# Designing a nanobody against ribosomal protein uS17

The target is the bacterial small ribosomal subunit protein uS17.

Target sequence: MEKATHKRRFEGIVVSTKMQKTVVVRVDRVKVHPKYGKRFTVSKNYKAHDETGMCHEKDRVLIEETRPISRDKRWRVISVLTQQKD

Starting nanobody: EVQLVESGGGLVQPGGSLRLSCAASGFYFDLYHMSWVRQAPGKGLEWIGVITIFGYTIYNPSLKSLVTISRDNSKNTLYLQMNSLRAEDTATYYCARSDDEYILVFEDPNAIWGQGTTVTVSS

Every structure and binding effect described here is predicted by computation, and none is measured.

## The binder's CDR2 and CDR3 loops

What happens when the binder, numbered sequentially along its chain, receives Thr57Asp and Pro109His? This candidate comes out behind in the prediction. Thr57 only grazes target Gln84, as Pro109 does target His6, and the candidate has no reliable binding pose. Such faint contacts do not explain the loss. The starting design remains the template, the best design so far.

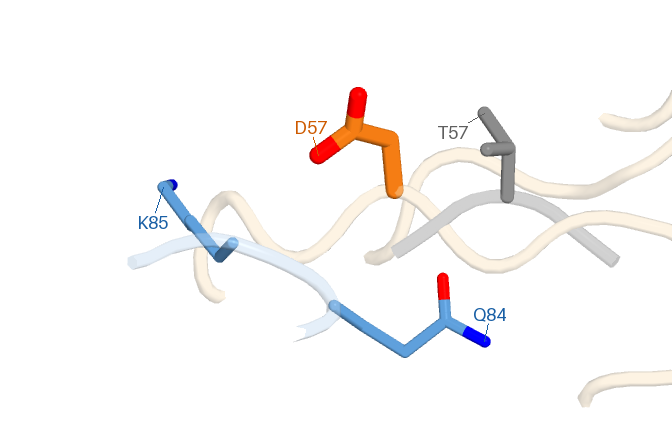
Thr57Asp near target Gln84 and Lys85, with the old side chain gray, the new one orange and target residues blue. Each close-up shows one of several predicted models, with close polar atoms joined by dashes; only those that persist from model to model count as bonds in the text.

How do Glu101Trp and Ile103Gln fare in CDR3? They are predicted to be strongly deleterious. Glu101 forms salt bridges with target Arg8 and Arg29, while Ile103 rests against target Arg9 and Leu62. No dependable pose remains. Losing either the negative charge or the hydrophobic packing could be responsible.

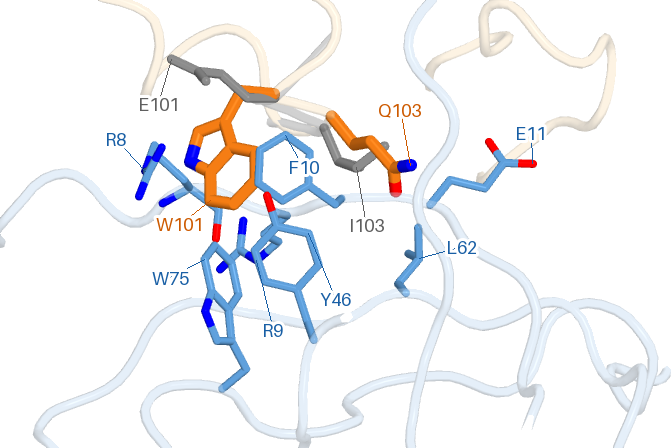
Glu101Trp and Ile103Gln, overlaid on the template's pose near target Arg8, Arg9, Phe10 and Leu62.

What does Tyr56Phe do in CDR2? It is predicted to be neutral, so the template stays. Both rings lie against target Arg60 and Leu81, and phenylalanine also reaches Gln84. Elsewhere, binder Glu107 gains a hydrogen bond to target Thr5, and binder Phe54 loses contact with target Arg60. The tyrosine hydroxyl appears dispensable.

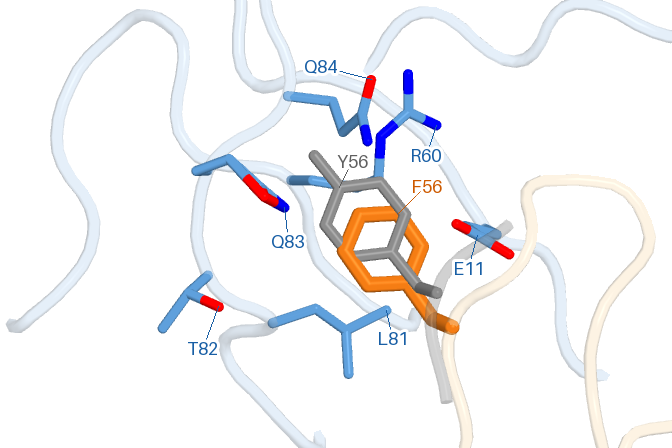
Tyr56Phe beside target Arg60, Leu81 and Gln84.

And the replacements on either side, Gly55Tyr and Thr57Leu? The pair comes out ahead in the prediction and enters the template. Gly55 has no lasting contact, whereas Tyr55 makes a backbone-to-backbone hydrogen bond with target Gln84. Leu57 packs against that same glutamine, and binder Phe54 gains a backbone hydrogen bond to target Gln83. Tyrosine may restrain a flexible backbone while leucine adds nonpolar surface, but their contributions cannot be separated.

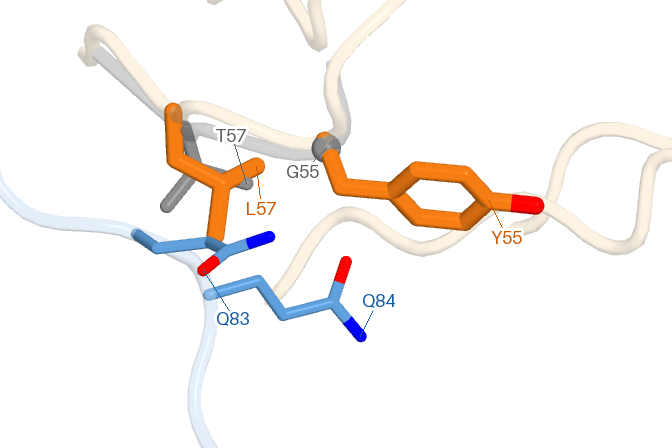
Gly55Tyr and Thr57Leu with target Gln83 and Gln84.

What follows from Glu101Pro alone? The candidate falls far behind the new template in the prediction. Glu101 packs against target Arg8 and Phe10, forms a salt bridge with Arg8 and pairs its backbone with that of Arg9. Proline has neither a charge nor a backbone NH, which may explain why no convincing pose emerges.

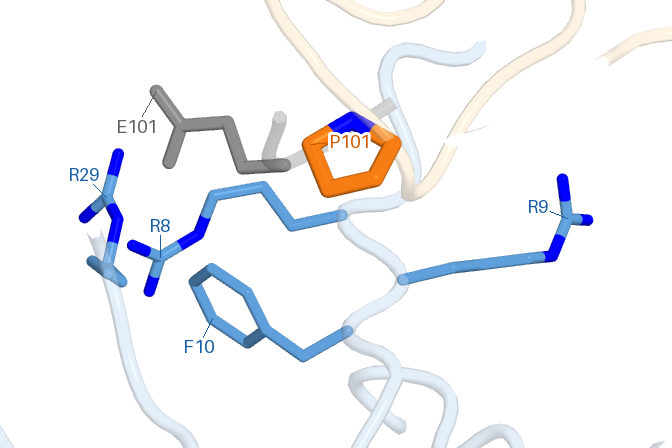
Glu101Pro, overlaid on the template's pose near target Arg8, Arg9, Phe10 and Arg29.

## Along the target's strands

Suppose Leu31Val in CDR1 accompanies Ile103Trp: what then? The combination is predicted to be highly deleterious. Leu31 sits against target Val30 and Val32, and Ile103 against target Arg9 and Leu62. The candidate cannot be placed reliably. Valine may reach too little of its patch, or tryptophan may crowd its own.

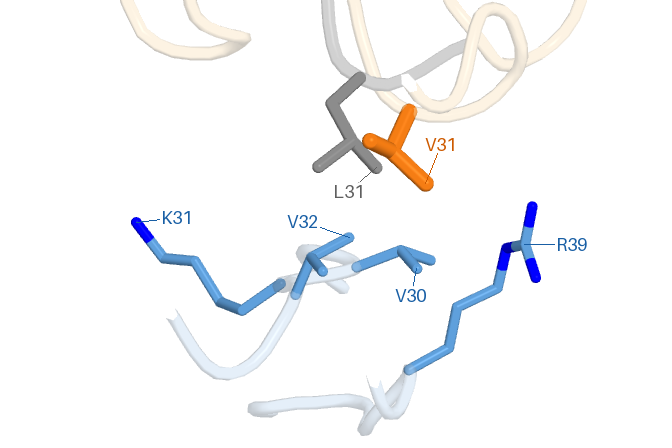
Leu31Val beside target Val30, Lys31 and Val32.

How much does Ile53Glu change? A great deal: it comes out far behind in the prediction. Ile53 merely brushes target Glu11, yet with glutamate the pose becomes uncertain. A likely reason is repulsion from target Glu11 and nearby Asp28. Even a position with little contact can be sensitive to charge.

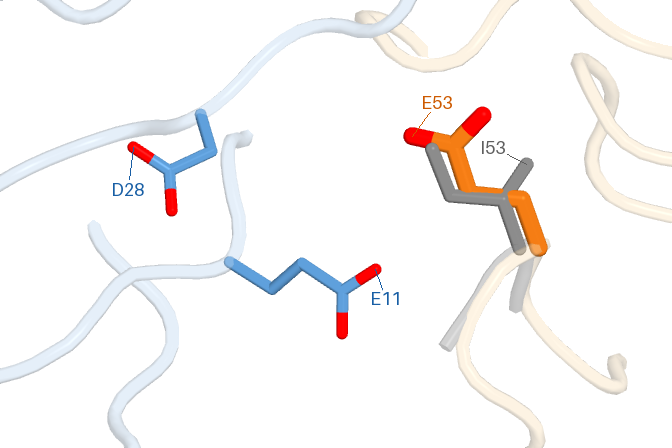
Ile53Glu, overlaid on the template's pose near target Glu11 and Asp28.

What about two aromatic replacements, Ile53Tyr and Glu101Trp? The prediction puts them far behind. No trustworthy pose shows their contacts, but tryptophan cannot reproduce the salt bridge from Glu101 to target Arg8. That loss might suffice, so little can be concluded about Tyr53.

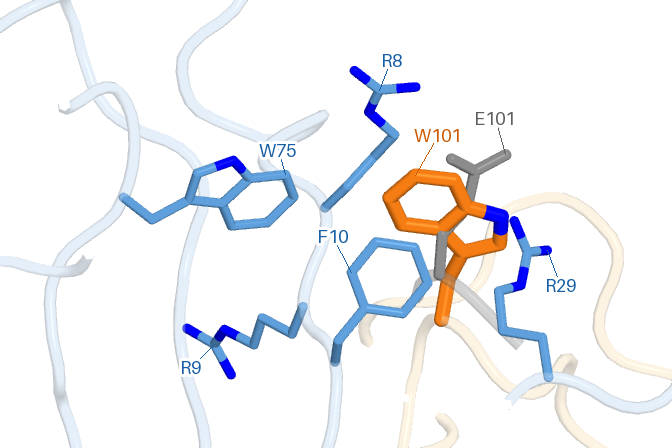
Glu101Trp among target Arg8, Arg9, Phe10 and Arg29.

Where does Ile103Trp stand by itself? It is predicted to be strongly deleterious. Isoleucine fits against target Arg9 and Leu62, while tryptophan leaves the binder without a settled pose, perhaps because the ring is too bulky. This could account for the earlier result with Leu31Val, whose own effect remains unknown.

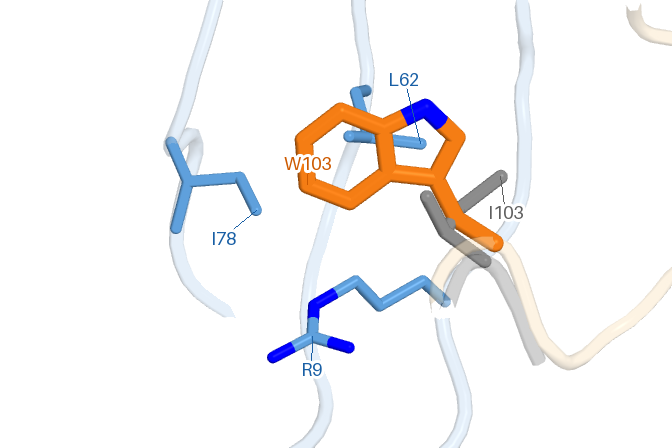
Ile103Trp beside target Arg9, Leu62 and Ile78.

What if Tyr56Asn is paired with Glu101Pro? This candidate comes out far behind in the prediction. In the template, Tyr56 hydrogen-bonds to target Arg60 and lies along Leu81 to Gln83; the new contacts are uncertain. Since proline alone produces a large predicted loss, asparagine cannot be judged here.

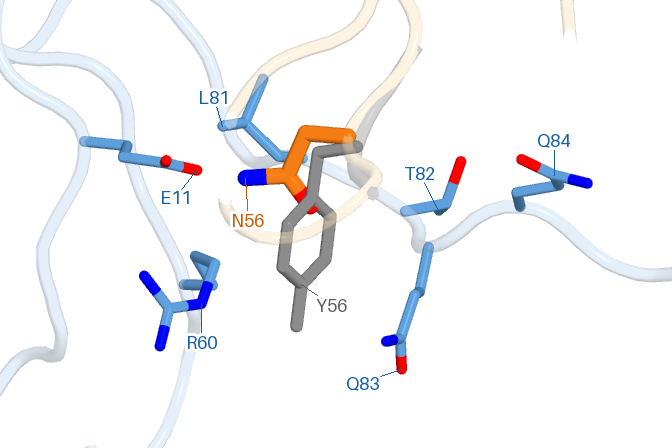
Tyr56Asn, overlaid on the template's pose near target Glu11, Arg60 and Leu81.

## The target's N-terminal loop and adjoining strands

Which way do Ile58Leu and Tyr102Gly move the design? They leave it behind the template in the prediction. Leu58 keeps isoleucine's contact with target Leu81. Tyr102, however, covers target His6, Lys7 and Arg8, whereas glycine only skims Arg9 and Phe10. Binder Ile103 gains a backbone hydrogen bond with target Arg9, but binder Phe54 loses its bond to target Gln83. The missing ring seems the likelier cause, though it is not tested alone.

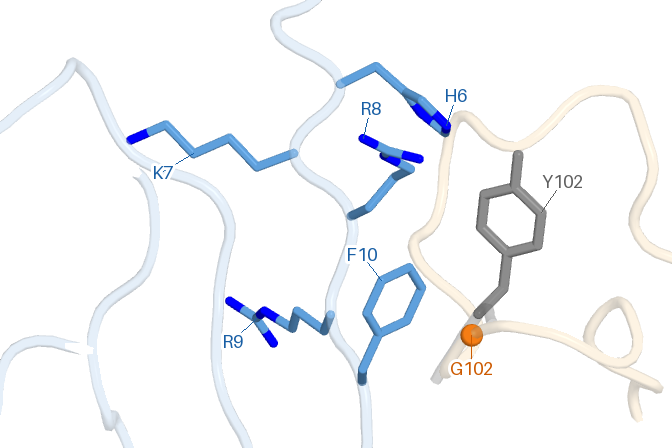
Tyr102Gly alongside target His6 through Phe10.

What do Ile53Val and Leu104Asn bring? They are predicted to be deleterious. Valine, like isoleucine, hardly meets target Glu11, and asparagine gives up leucine's slight contact with target Arg9. The cost may be indirect: binder Glu107 loses its salt bridge to target Arg9, and binder Tyr55 its backbone bond with target Gln84.

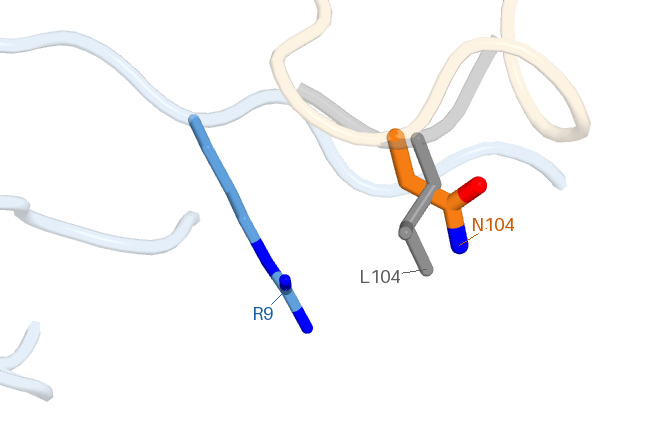
Leu104Asn near target Arg9.

How does a candidate with Leu31Trp and Pro109Asn compare? It lands far behind in the prediction. Leu31 packs against target Val30 and Val32, and in this template Pro109 packs against target His6. With no reliable new pose, crowding by tryptophan and a loosened CDR3 are both only possibilities.

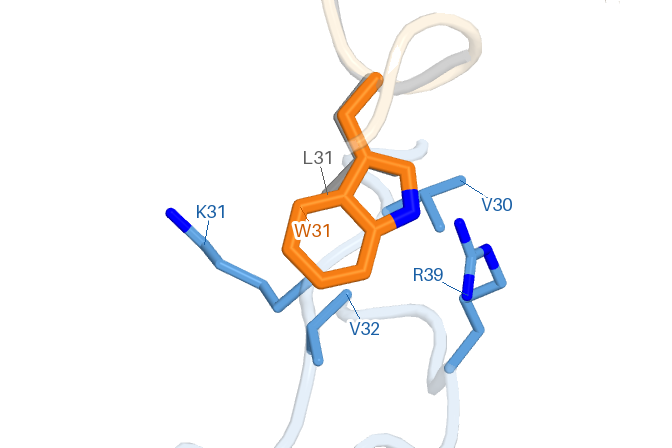
Leu31Trp, overlaid on the template's pose near target Val30, Val32 and Arg39.

## Around target Glu11 and Val30

What is the effect of Thr52Ile with Phe54Asn? It is predicted to be severely deleterious. Thr52 hydrogen-bonds to target Glu11, and Phe54 spreads over target Glu11, Asp28 and Val30. Isoleucine lacks the hydroxyl and asparagine the broad ring, and either loss might explain the absence of a credible pose.

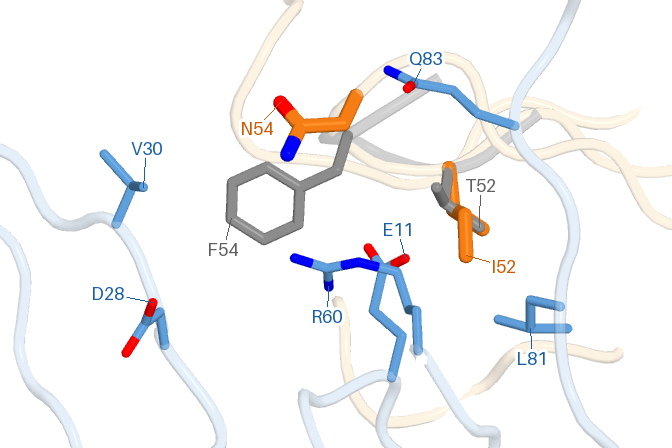
Thr52Ile and Phe54Asn, overlaid on the template's pose near target Glu11, Asp28 and Val30.

And Ile53His together with Glu107Leu? In the prediction, they come out far behind. Ile53 has only its glancing contact with target Glu11, but Glu107 lies against target His6 and Lys7 and forms a salt bridge with Arg9. The candidate's pose is unresolved. Removing an acid from this basic stretch is a plausible cause, although histidine may contribute.

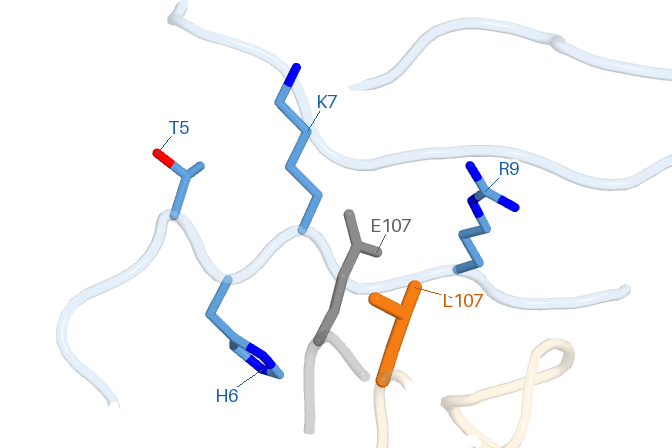
Glu107Leu beside target Thr5, His6, Lys7 and Arg9.

What results from Asp30Trp and Ile53Leu? They are predicted to be beneficial, and both join the template. Asp30's salt bridge with target Arg39 gives way to tryptophan packing across target Val30, Val32 and Arg39. Leu53 meets target Val30, where isoleucine only brushes Glu11. Covering this hydrophobic patch may outweigh the losses, which include binder Glu101's salt bridge to target Arg8 and binder Phe54's bond to target Gln83. Neither replacement can take sole credit.

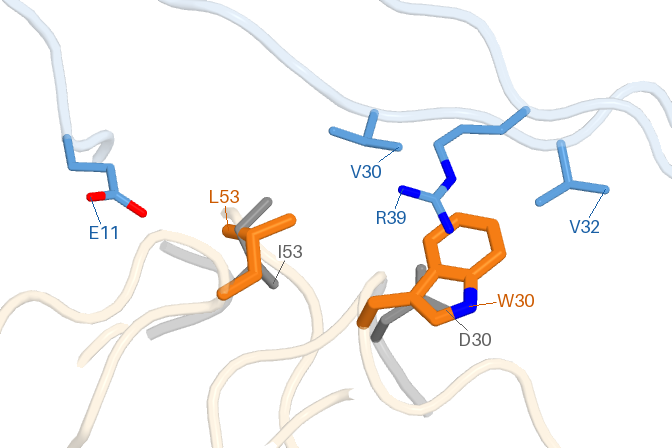
Asp30Trp and Ile53Leu with target Glu11, Val30, Val32 and Arg39.

What happens with Tyr56Ser? It comes out ahead in the prediction and is carried into the template. Tyrosine lies against target Arg60 and Leu81 to Gln83. Serine keeps the Leu81 contact and hydrogen-bonds to target Glu11, while binder Phe54 regains its backbone bond to target Gln83. Given phenylalanine's neutral result on an earlier template, the gain plausibly comes from a short side chain placing its hydroxyl beside the target's carboxylate.

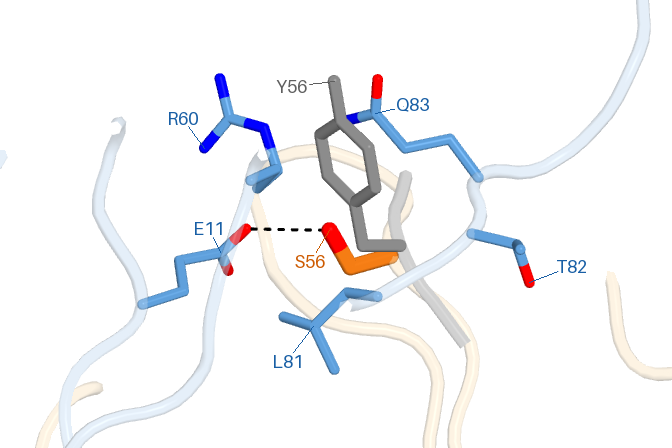
Tyr56Ser among target Glu11, Arg60, Leu81 and Gln83.

## The whole interface

The best design carries Asp30Trp, Ile53Leu, Gly55Tyr, Tyr56Ser and Thr57Leu. It comes out far ahead of the starting nanobody in the prediction, with a confidently modelled interface.

Final nanobody: EVQLVESGGGLVQPGGSLRLSCAASGFYFWLYHMSWVRQAPGKGLEWIGVITLFYSLIYNPSLKSLVTISRDNSKNTLYLQMNSLRAEDTATYYCARSDDEYILVFEDPNAIWGQGTTVTVSS

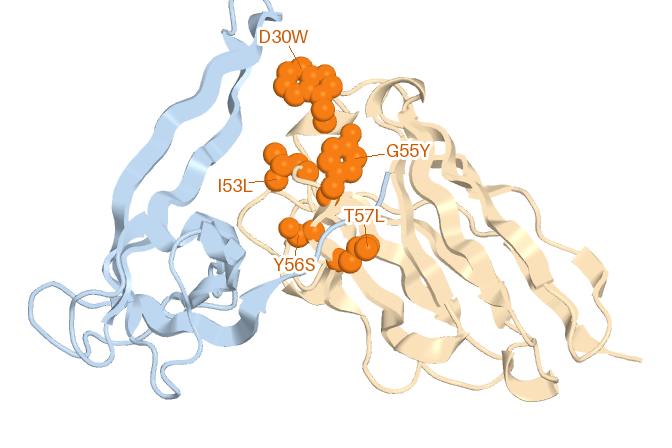
The final complex, with the target pale blue, the binder pale orange and side chains that differ from the start as orange spheres.

What, then, does this target want? Over target Val30 and Val32, the predictions favor aromatic and aliphatic side chains, supplied by binder Tyr28, Trp30, Leu31, Leu53 and Phe54. Beside target Glu11, they favor small hydroxyl donors, binder Thr52 and Ser56. Along the target's C-terminal loop, they favor backbone pairing supported by packing: binder Tyr55 bonds with target Gln84 and binder Leu57 with target Thr82, and both rest against Gln84.

In CDR3, the predictions favor keeping acidic Glu101 among the target's arginines, aromatic Tyr102 against its N-terminal loop, and compact, hydrophobic Ile103 against target Arg9 and Leu62. The clearest things to avoid, each tested alone, are glutamate at binder position 53, proline at 101 and tryptophan at 103. Replacing binder Leu31, Thr52, Phe54, Tyr102, Glu107 or Pro109 also looks unfavorable, although that evidence comes only from paired replacements.